# Fitting a Minibinder to a Helical Surface of a DUF2513 Protein

A protein surface that mixes nonpolar and charged side chains poses a double problem. A binder must fit the nonpolar groups closely enough to exclude water, yet leave each charge either solvated or paired. The site considered here, on a DUF2513 domain-containing protein from Pseudomonas, was largely helical, with leucines and phenylalanines lying alongside serine, lysine and glutamate.

Target sequence: MAQAEASGLTLDDLADPCEKFGVTPQALLNALSISLAECYLQGTLTYAFCDGVLNGLIDAIVDVGMSRDLPQPAFSLYQAFDQGEWRRSDDPPETDPGEKYVKPLVLQIMRKLRD

Starting minibinder, 63 residues: SRRERYAAIGELVAEEHGVAALAAAKEILIPPDDPDSREIAEAILERITDPEDRRRFEELLRQ

Co-folded model of the target and the binder:
């Protein structure tokens, strides 16, 4: 069972893998989040899978931000996927929150990375 | 499938952020004691395009 999907991860949970592989927690969190976002945009990964992984990472993202700079774009991507978690009462019932709210935000974040 | 989902992540992470970040990401999402760990690592390896990166990823997972 993947720990990120089931119970959430903290900065302490990242320490051993980061030390083992010679990467910072920030680089790891950002690399994962960027990869999820790109796979989501390509249609290779579903909204539900990406949102679930990012929900499992948010505690670690916040932990890093409390002692250092908040990992970006990991945090912005978490916020973007979070927008797909509920349907708005003002939207027609056939509206997919992922298509209407999440995809445009993810595209905007990814474009800024390339600028 | 679970294998295909994580392998898709591997392709993009290795290209943009290096295989060390990919190895750390795989170990966090799929711990070494997970019954699917080896299969997922092999699926990720198949998606890494640079042969040097493939060898490095394989070596890192053996640590």

Every structure and ranking below came from computational prediction of the interface, and none was measured. At each step a script made substitutions in the best design so far, called the parent sequence, and the variant was compared with that parent.

## Step 1: A23V and A24V

A23V and A24V enlarged adjacent alanines in binder helix 2. Their original contacts were unknown, because the starting design could not be placed reliably on the target. The variant ranked lower and was discarded. It also lacked a dependable pose, so no contact explained the result, although β-branched valine generally suits a helix less well than alanine.

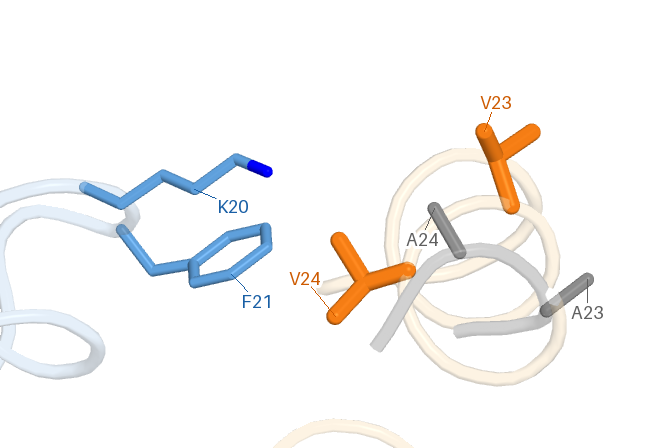
A23V and A24V near target Lys20 and Phe21, with the old binder laid onto the new pose (old side chains gray, new ones orange, target residues blue). The close-ups each come from a single predicted structure, whose polar contacts are dashed; the text follows the consensus of the predictions, so the two can differ.

## Step 2: H17N and A24L

H17N put an amide in binder helix 1, and A24L added bulk to helix 2. Neither original residue had an assignable partner. This pair ranked below the parent sequence, which was retained. The binder's placement stayed uncertain and offered no structural explanation.

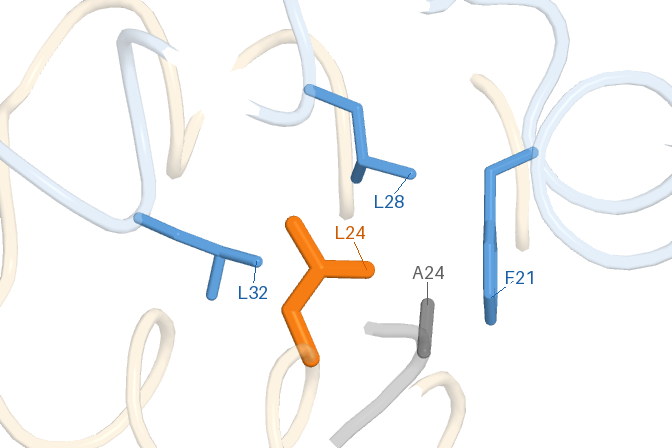
A24L near target Phe21, Leu28 and Leu32, with the old binder laid onto the new pose.

## Step 3: H17S and A24P

The same binder residues, still without known contacts, received H17S and A24P. The ranking fell, and the starting design remained the parent. No trustworthy pose emerged. Proline lacks the backbone amide hydrogen used in helical hydrogen bonding, so it may have disturbed helix 2.

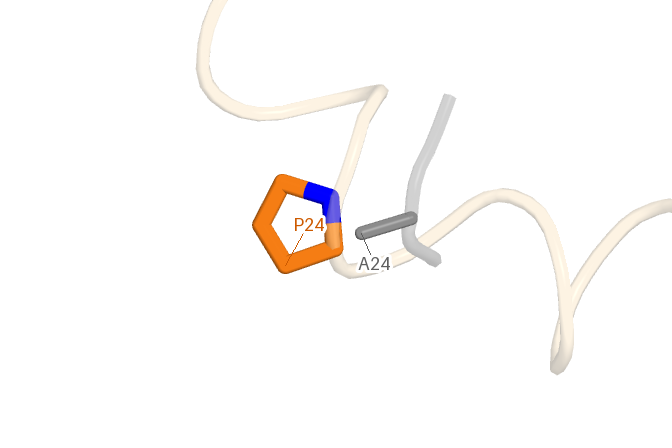
A24P, with the old binder laid onto the new pose and no target residue close enough to draw.

## Step 4: L12P and A20E

L12P introduced proline into binder helix 1, and A20E added a carboxylate to helix 2. Neither old residue had defined contacts. The variant ranked far higher and became the parent sequence.

A credible pose now appeared, with binder Pro12 against target Ser35 and binder Glu20 against target Phe21. Proline may have reshaped helix 1, while glutamate could have offered its methylene groups to the ring and kept its charge in water. Because they arrived together, neither could be credited alone.

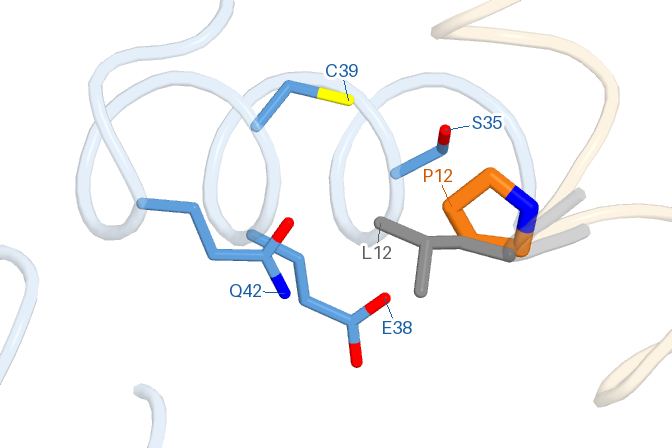
L12P beside target Ser35, Glu38, Cys39 and Gln42.

## Step 5: R2F and P12N

R2F replaced a binder arginine with no persistent target contact, and P12N replaced the proline resting on target Ser35. The result ranked far lower and was set aside. Binder Phe2 found no partner and Asn12 still met target Ser35, but binder Glu27 lost its packing against target Pro17. That distant loss suggested that changes in helix 1 could alter the seating of helix 2.

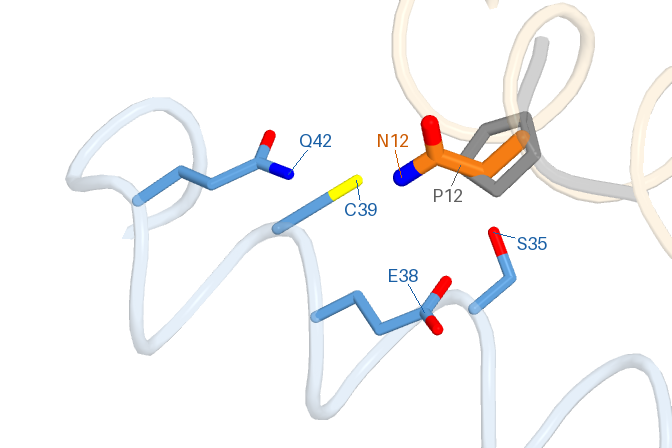
P12N beside target Ser35, Glu38, Cys39 and Gln42.

## Step 6: I9Y and E20F

I9Y and E20F introduced aromatic rings. Binder Ile9 had contacted target Leu36, Leu45 and Phe49 and made a backbone hydrogen bond to target Ser35, while binder Glu20 had touched target Phe21. The variant fell far below its parent.

The pose shifted, taking binder Tyr9 to target Leu113. Binder Phe20 stayed on target Phe21, and binder Ala21 and Leu60 reached target Ala27 and Lys20, respectively. However, binder Arg5 left target Leu45 and Phe49, and binder Tyr6 also left that phenylalanine. Tyrosine was possibly too large for the space isoleucine had occupied.

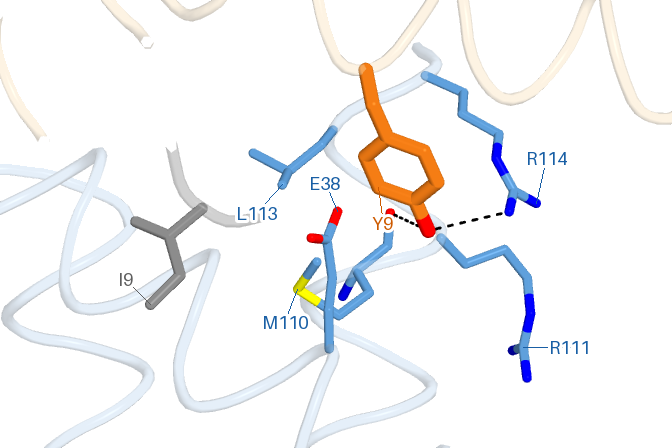
I9Y near target Glu38, Met110, Arg111, Leu113 and Arg114, with the old binder laid onto the new pose.

## Step 7: P31H and D34V

P31H and D34V altered binder loop residues that had no lasting contact with the target. A far lower ranking followed, and the variant could no longer be positioned with confidence. Direct contacts did not account for this. Proline restricts backbone motion and aspartate often stabilizes turns, so the original loop may have helped organize the binder.

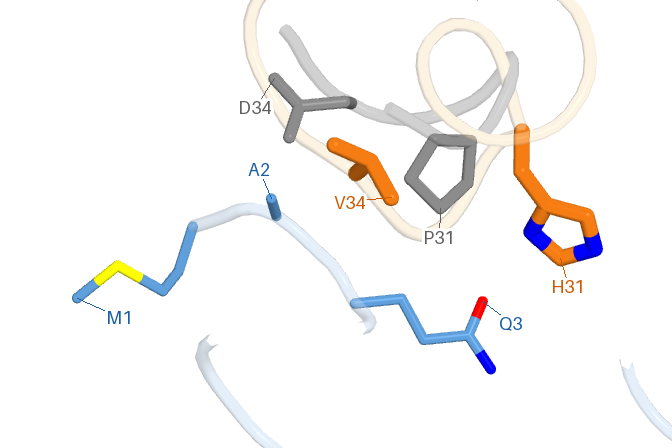
P31H and D34V near target Met1, Ala2 and Gln3, with the variant laid onto the parent's pose.

## Step 8: R2K and E20F

R2K conserved the charge of a binder residue without a regular partner, while E20F replaced the glutamate lying against target Phe21. The pair ranked far lower and gave no reliable pose. Both variants containing binder Phe20 had now fared poorly, but so had both lacking binder Arg2, leaving the responsibility unresolved.

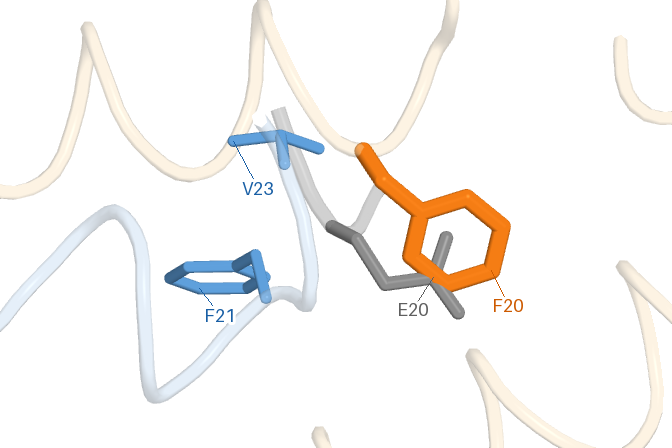
E20F beside target Phe21 and Val23.

## Step 9: A23I and Q63T

A23I enlarged a binder alanine that touched target Phe21. Q63T shortened the binder's terminal glutamine, which only grazed target Lys20 and Phe21. The parent sequence ranked far above this variant and was kept. Binder Ile23 still met target Phe21, and binder Thr63 gained a backbone hydrogen bond to target Lys20. These contacts did not explain the decline, though isoleucine may have crowded the ring.

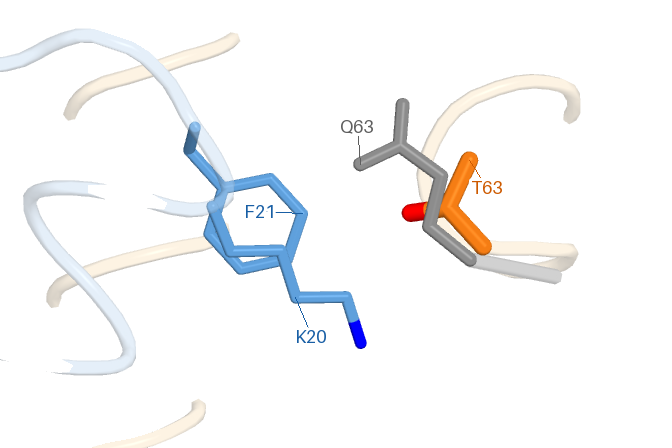
Q63T beside target Lys20 and Phe21.

## Step 10: A24I and P31Q

A24I replaced the binder methyl group nestled against target Phe21 and Leu28, and P31Q changed the loop proline, which had no stable target contact. The variant ranked far lower, and its placement became uncertain. Overfilling at position 24 would agree with the earlier valine and leucine results, but a loosened loop was also plausible.

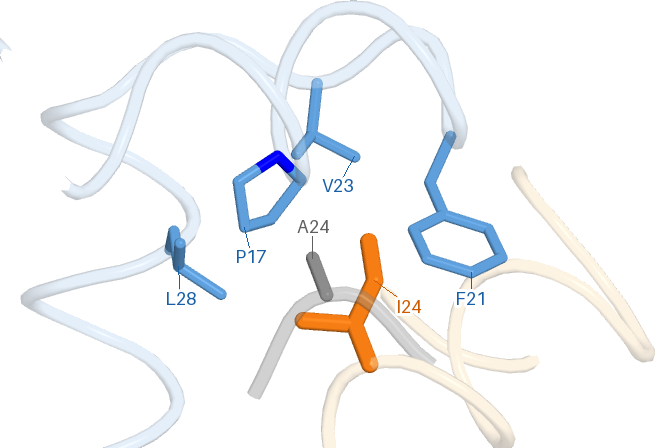
A24I among target Pro17, Phe21, Val23 and Leu28.

## Step 11: I9L and P12R

I9L moved the branch point of the binder side chain contacting target Leu36, Leu45 and Phe49. P12R put a long, cationic residue in place of the proline on target Ser35. This variant ranked far higher, and both substitutions were carried forward.

Binder Leu9 lay against target Leu32, Ser35 and Leu36. Binder Arg12 extended along target Ser35, Glu38 and Cys39, forming a salt bridge with Glu38 and a hydrogen bond to target Gln42. Binder His17, Leu29 and Gln63 gained packing against target Ile34, Val53 and Phe21, respectively, while binder Val13 left target Ala31 and binder Glu20 left target Phe21. Better nonpolar fit and charge pairing could each have contributed.

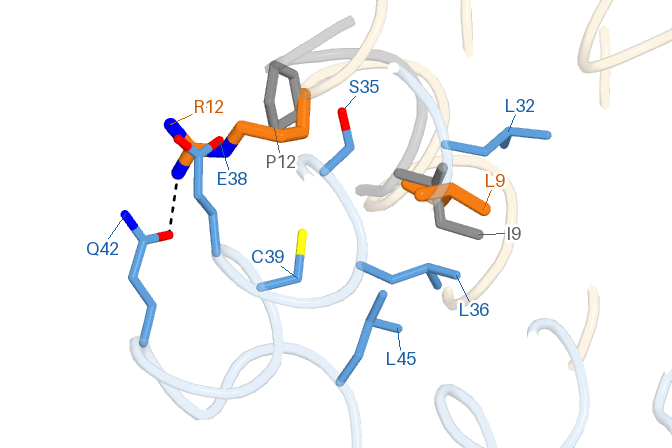
I9L and P12R with target Leu32, Ser35, Leu36, Glu38, Cys39, Gln42 and Leu45.

## Step 12: R5M and L29E

R5M removed the charge from a binder residue lying across target Leu45 and Phe49. L29E added charge where binder leucine had met target Leu32 and Val53. The ranking dropped far below that of the new parent, and no dependable pose remained. Burying a carboxylate among nonpolar groups was a likely penalty, although the loss of arginine may also have mattered.

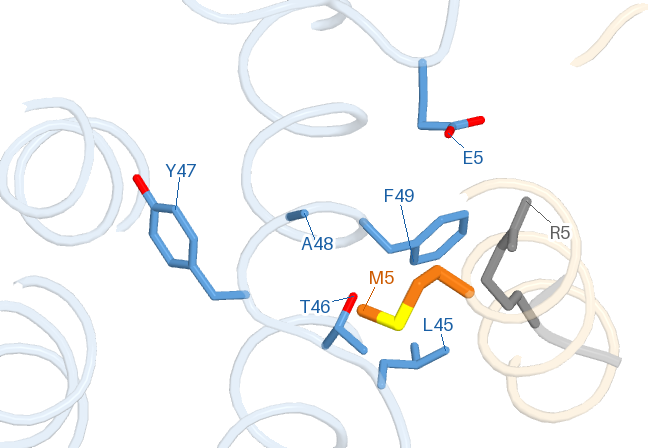
R5M near target Glu5, Leu45 and Phe49, with the variant laid onto the parent's pose.

## Step 13: A23L and Q63Y

A23L and Q63Y enlarged binder residues that both touched target Phe21; the glutamine also made a backbone hydrogen bond to target Lys20. Together they ranked far lower. Binder Leu23 kept the ring contact and binder Glu20 regained it, but binder Tyr63 had no consistent partner and binder Leu29 lost target Val53. The added bulk may have displaced helix 2.

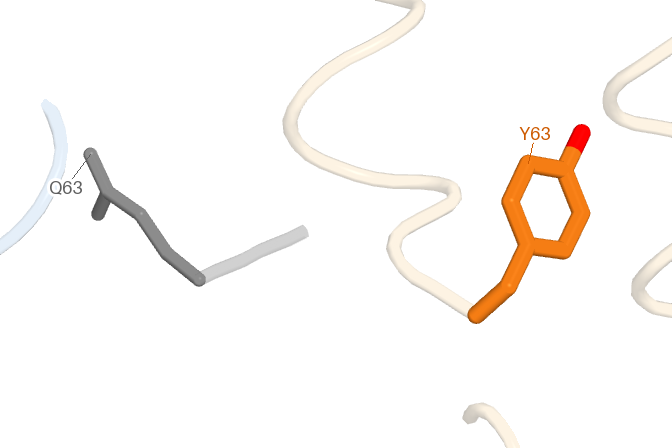
Q63Y, with the old binder laid onto the new pose and no target residue near enough to draw.

## Step 14: R12S and E27S

R12S removed the binder arginine paired with target Glu38 and Gln42. E27S removed the glutamate that formed a salt bridge with target Lys20 and rested on target Pro17 and Phe21. The ranking was essentially unchanged, so the parent sequence stood.

Binder Ser12 and the backbone of binder Val13 hydrogen-bonded to target Ser35. Binder Ser27 retained target Pro17, while binder Gln63 left target Phe21. The new hydrogen bonds may have compensated, or the salt bridges may have added little predicted affinity, as is common for pairs exposed to water.

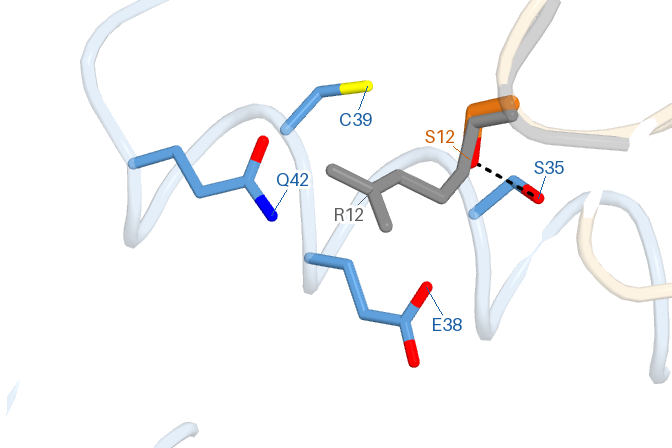
R12S beside target Ser35, Glu38, Cys39 and Gln42.

## Step 15: A23W and L60M

A23W in binder helix 2 and L60M in helix 4 changed residues that both bordered target Phe21. This combination placed far lower. Both new side chains reached that ring, but binder Gln63 lost it, and binder Leu9 separated from target Leu32. Every enlargement of binder Ala23 had accompanied a decline, suggesting limited room, although none was tested alone.

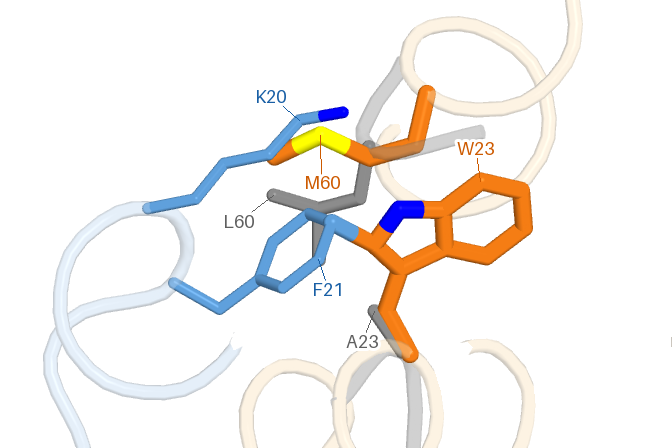
A23W and L60M beside target Lys20 and Phe21.

## Step 16: L9F and A25Q

L9F replaced the binder leucine against target Leu32, Ser35 and Leu36, and A25Q lengthened a binder alanine that also touched target Leu32. The variant ranked far lower and had no well-defined placement. As with tyrosine, a ring at position 9 may have fitted poorly, or glutamine may have forced a polar group into tight nonpolar packing.

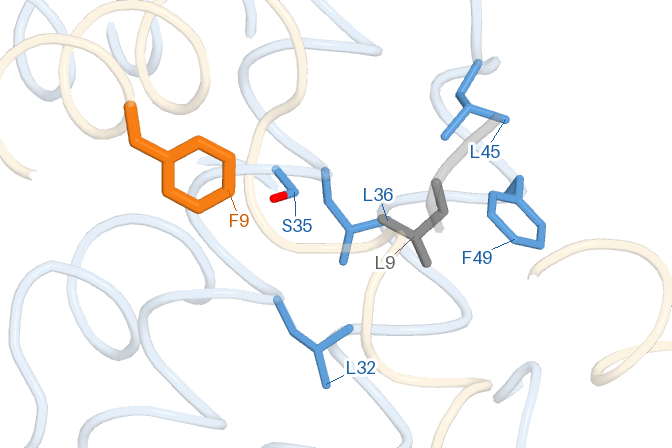
L9F near target Leu32, Ser35, Leu36, Leu45 and Phe49, with the variant laid onto the parent's pose.

## Step 17: H17E and E27L

H17E changed the binder histidine on target Ala31 and Ile34. E27L replaced the glutamate that touched target Pro17 and Phe21 and paired with target Lys20. The variant ranked about level with the parent and was not adopted.

Binder Glu17 kept only target Ala31, whereas binder Leu27 preserved its predecessor's packing without the salt bridge. Binder Tyr6 gained packing against target Glu5, and binder Val13 engaged target Leu32 and Ser35. Binder Ile28, Leu29 and Gln63 lost target Leu28, Val53 and Phe21, respectively. Gains and losses apparently balanced, and the charge at position 27 again seemed dispensable.

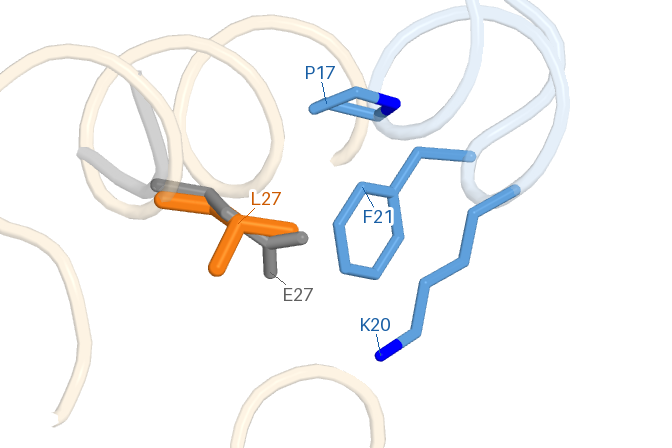
E27L beside target Pro17, Lys20 and Phe21.

## What the predictions favored

The best design overall came from step 11. It ranked far above the start, had a confidently predicted interface, and carried the net substitutions I9L, L12R and A20E.

Final sequence: SRRERYAALGERVAEEHGVEALAAAKEILIPPDDPDSREIAEAILERITDPEDRRRFEELLRQ

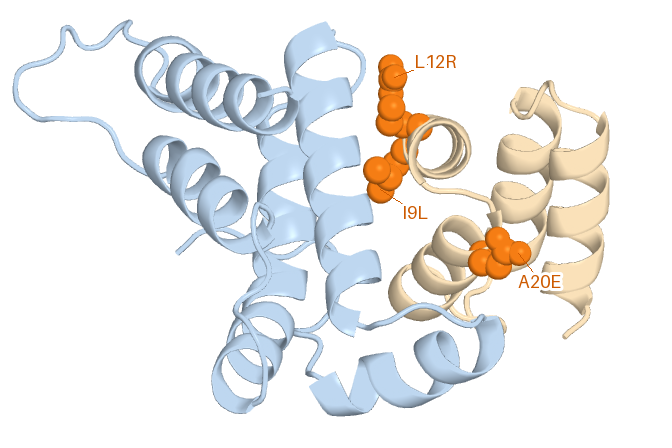
The final complex, with the target pale blue, the binder pale orange and side chains that differ from the start as orange spheres.

The predictions favored two binder helices covering the target's nonpolar surface. In helix 1, binder Arg5 and Tyr6 covered target Phe49, and aliphatic Leu9 met target Leu32 and Leu36. In helix 2, small alanines at positions 23 to 25 lay close to target Phe21, Leu28 and Leu32. Larger aliphatic residues followed, with binder Ile28 reaching target Leu9, Leu14, Pro17 and Leu28, and binder Leu29 reaching target Leu32 and Val53. Binder Leu60 and Gln63 completed the packing around target Phe21.

Binder positions 12, 17 and 27 were more permissive. In the pairs tested, arginine or serine served at 12, histidine or glutamate at 17, and glutamate, serine or leucine at 27.

Since all substitutions came in pairs, the cautions remained inferences. The predictions disfavored aromatic rings at binder positions 9 and 20, added bulk at 23 to 25, a charge at 29, and changes to Arg2 or to the loop residues Pro31 and Asp34. Close nonpolar fit appeared to matter more to predicted binding than salt bridges did.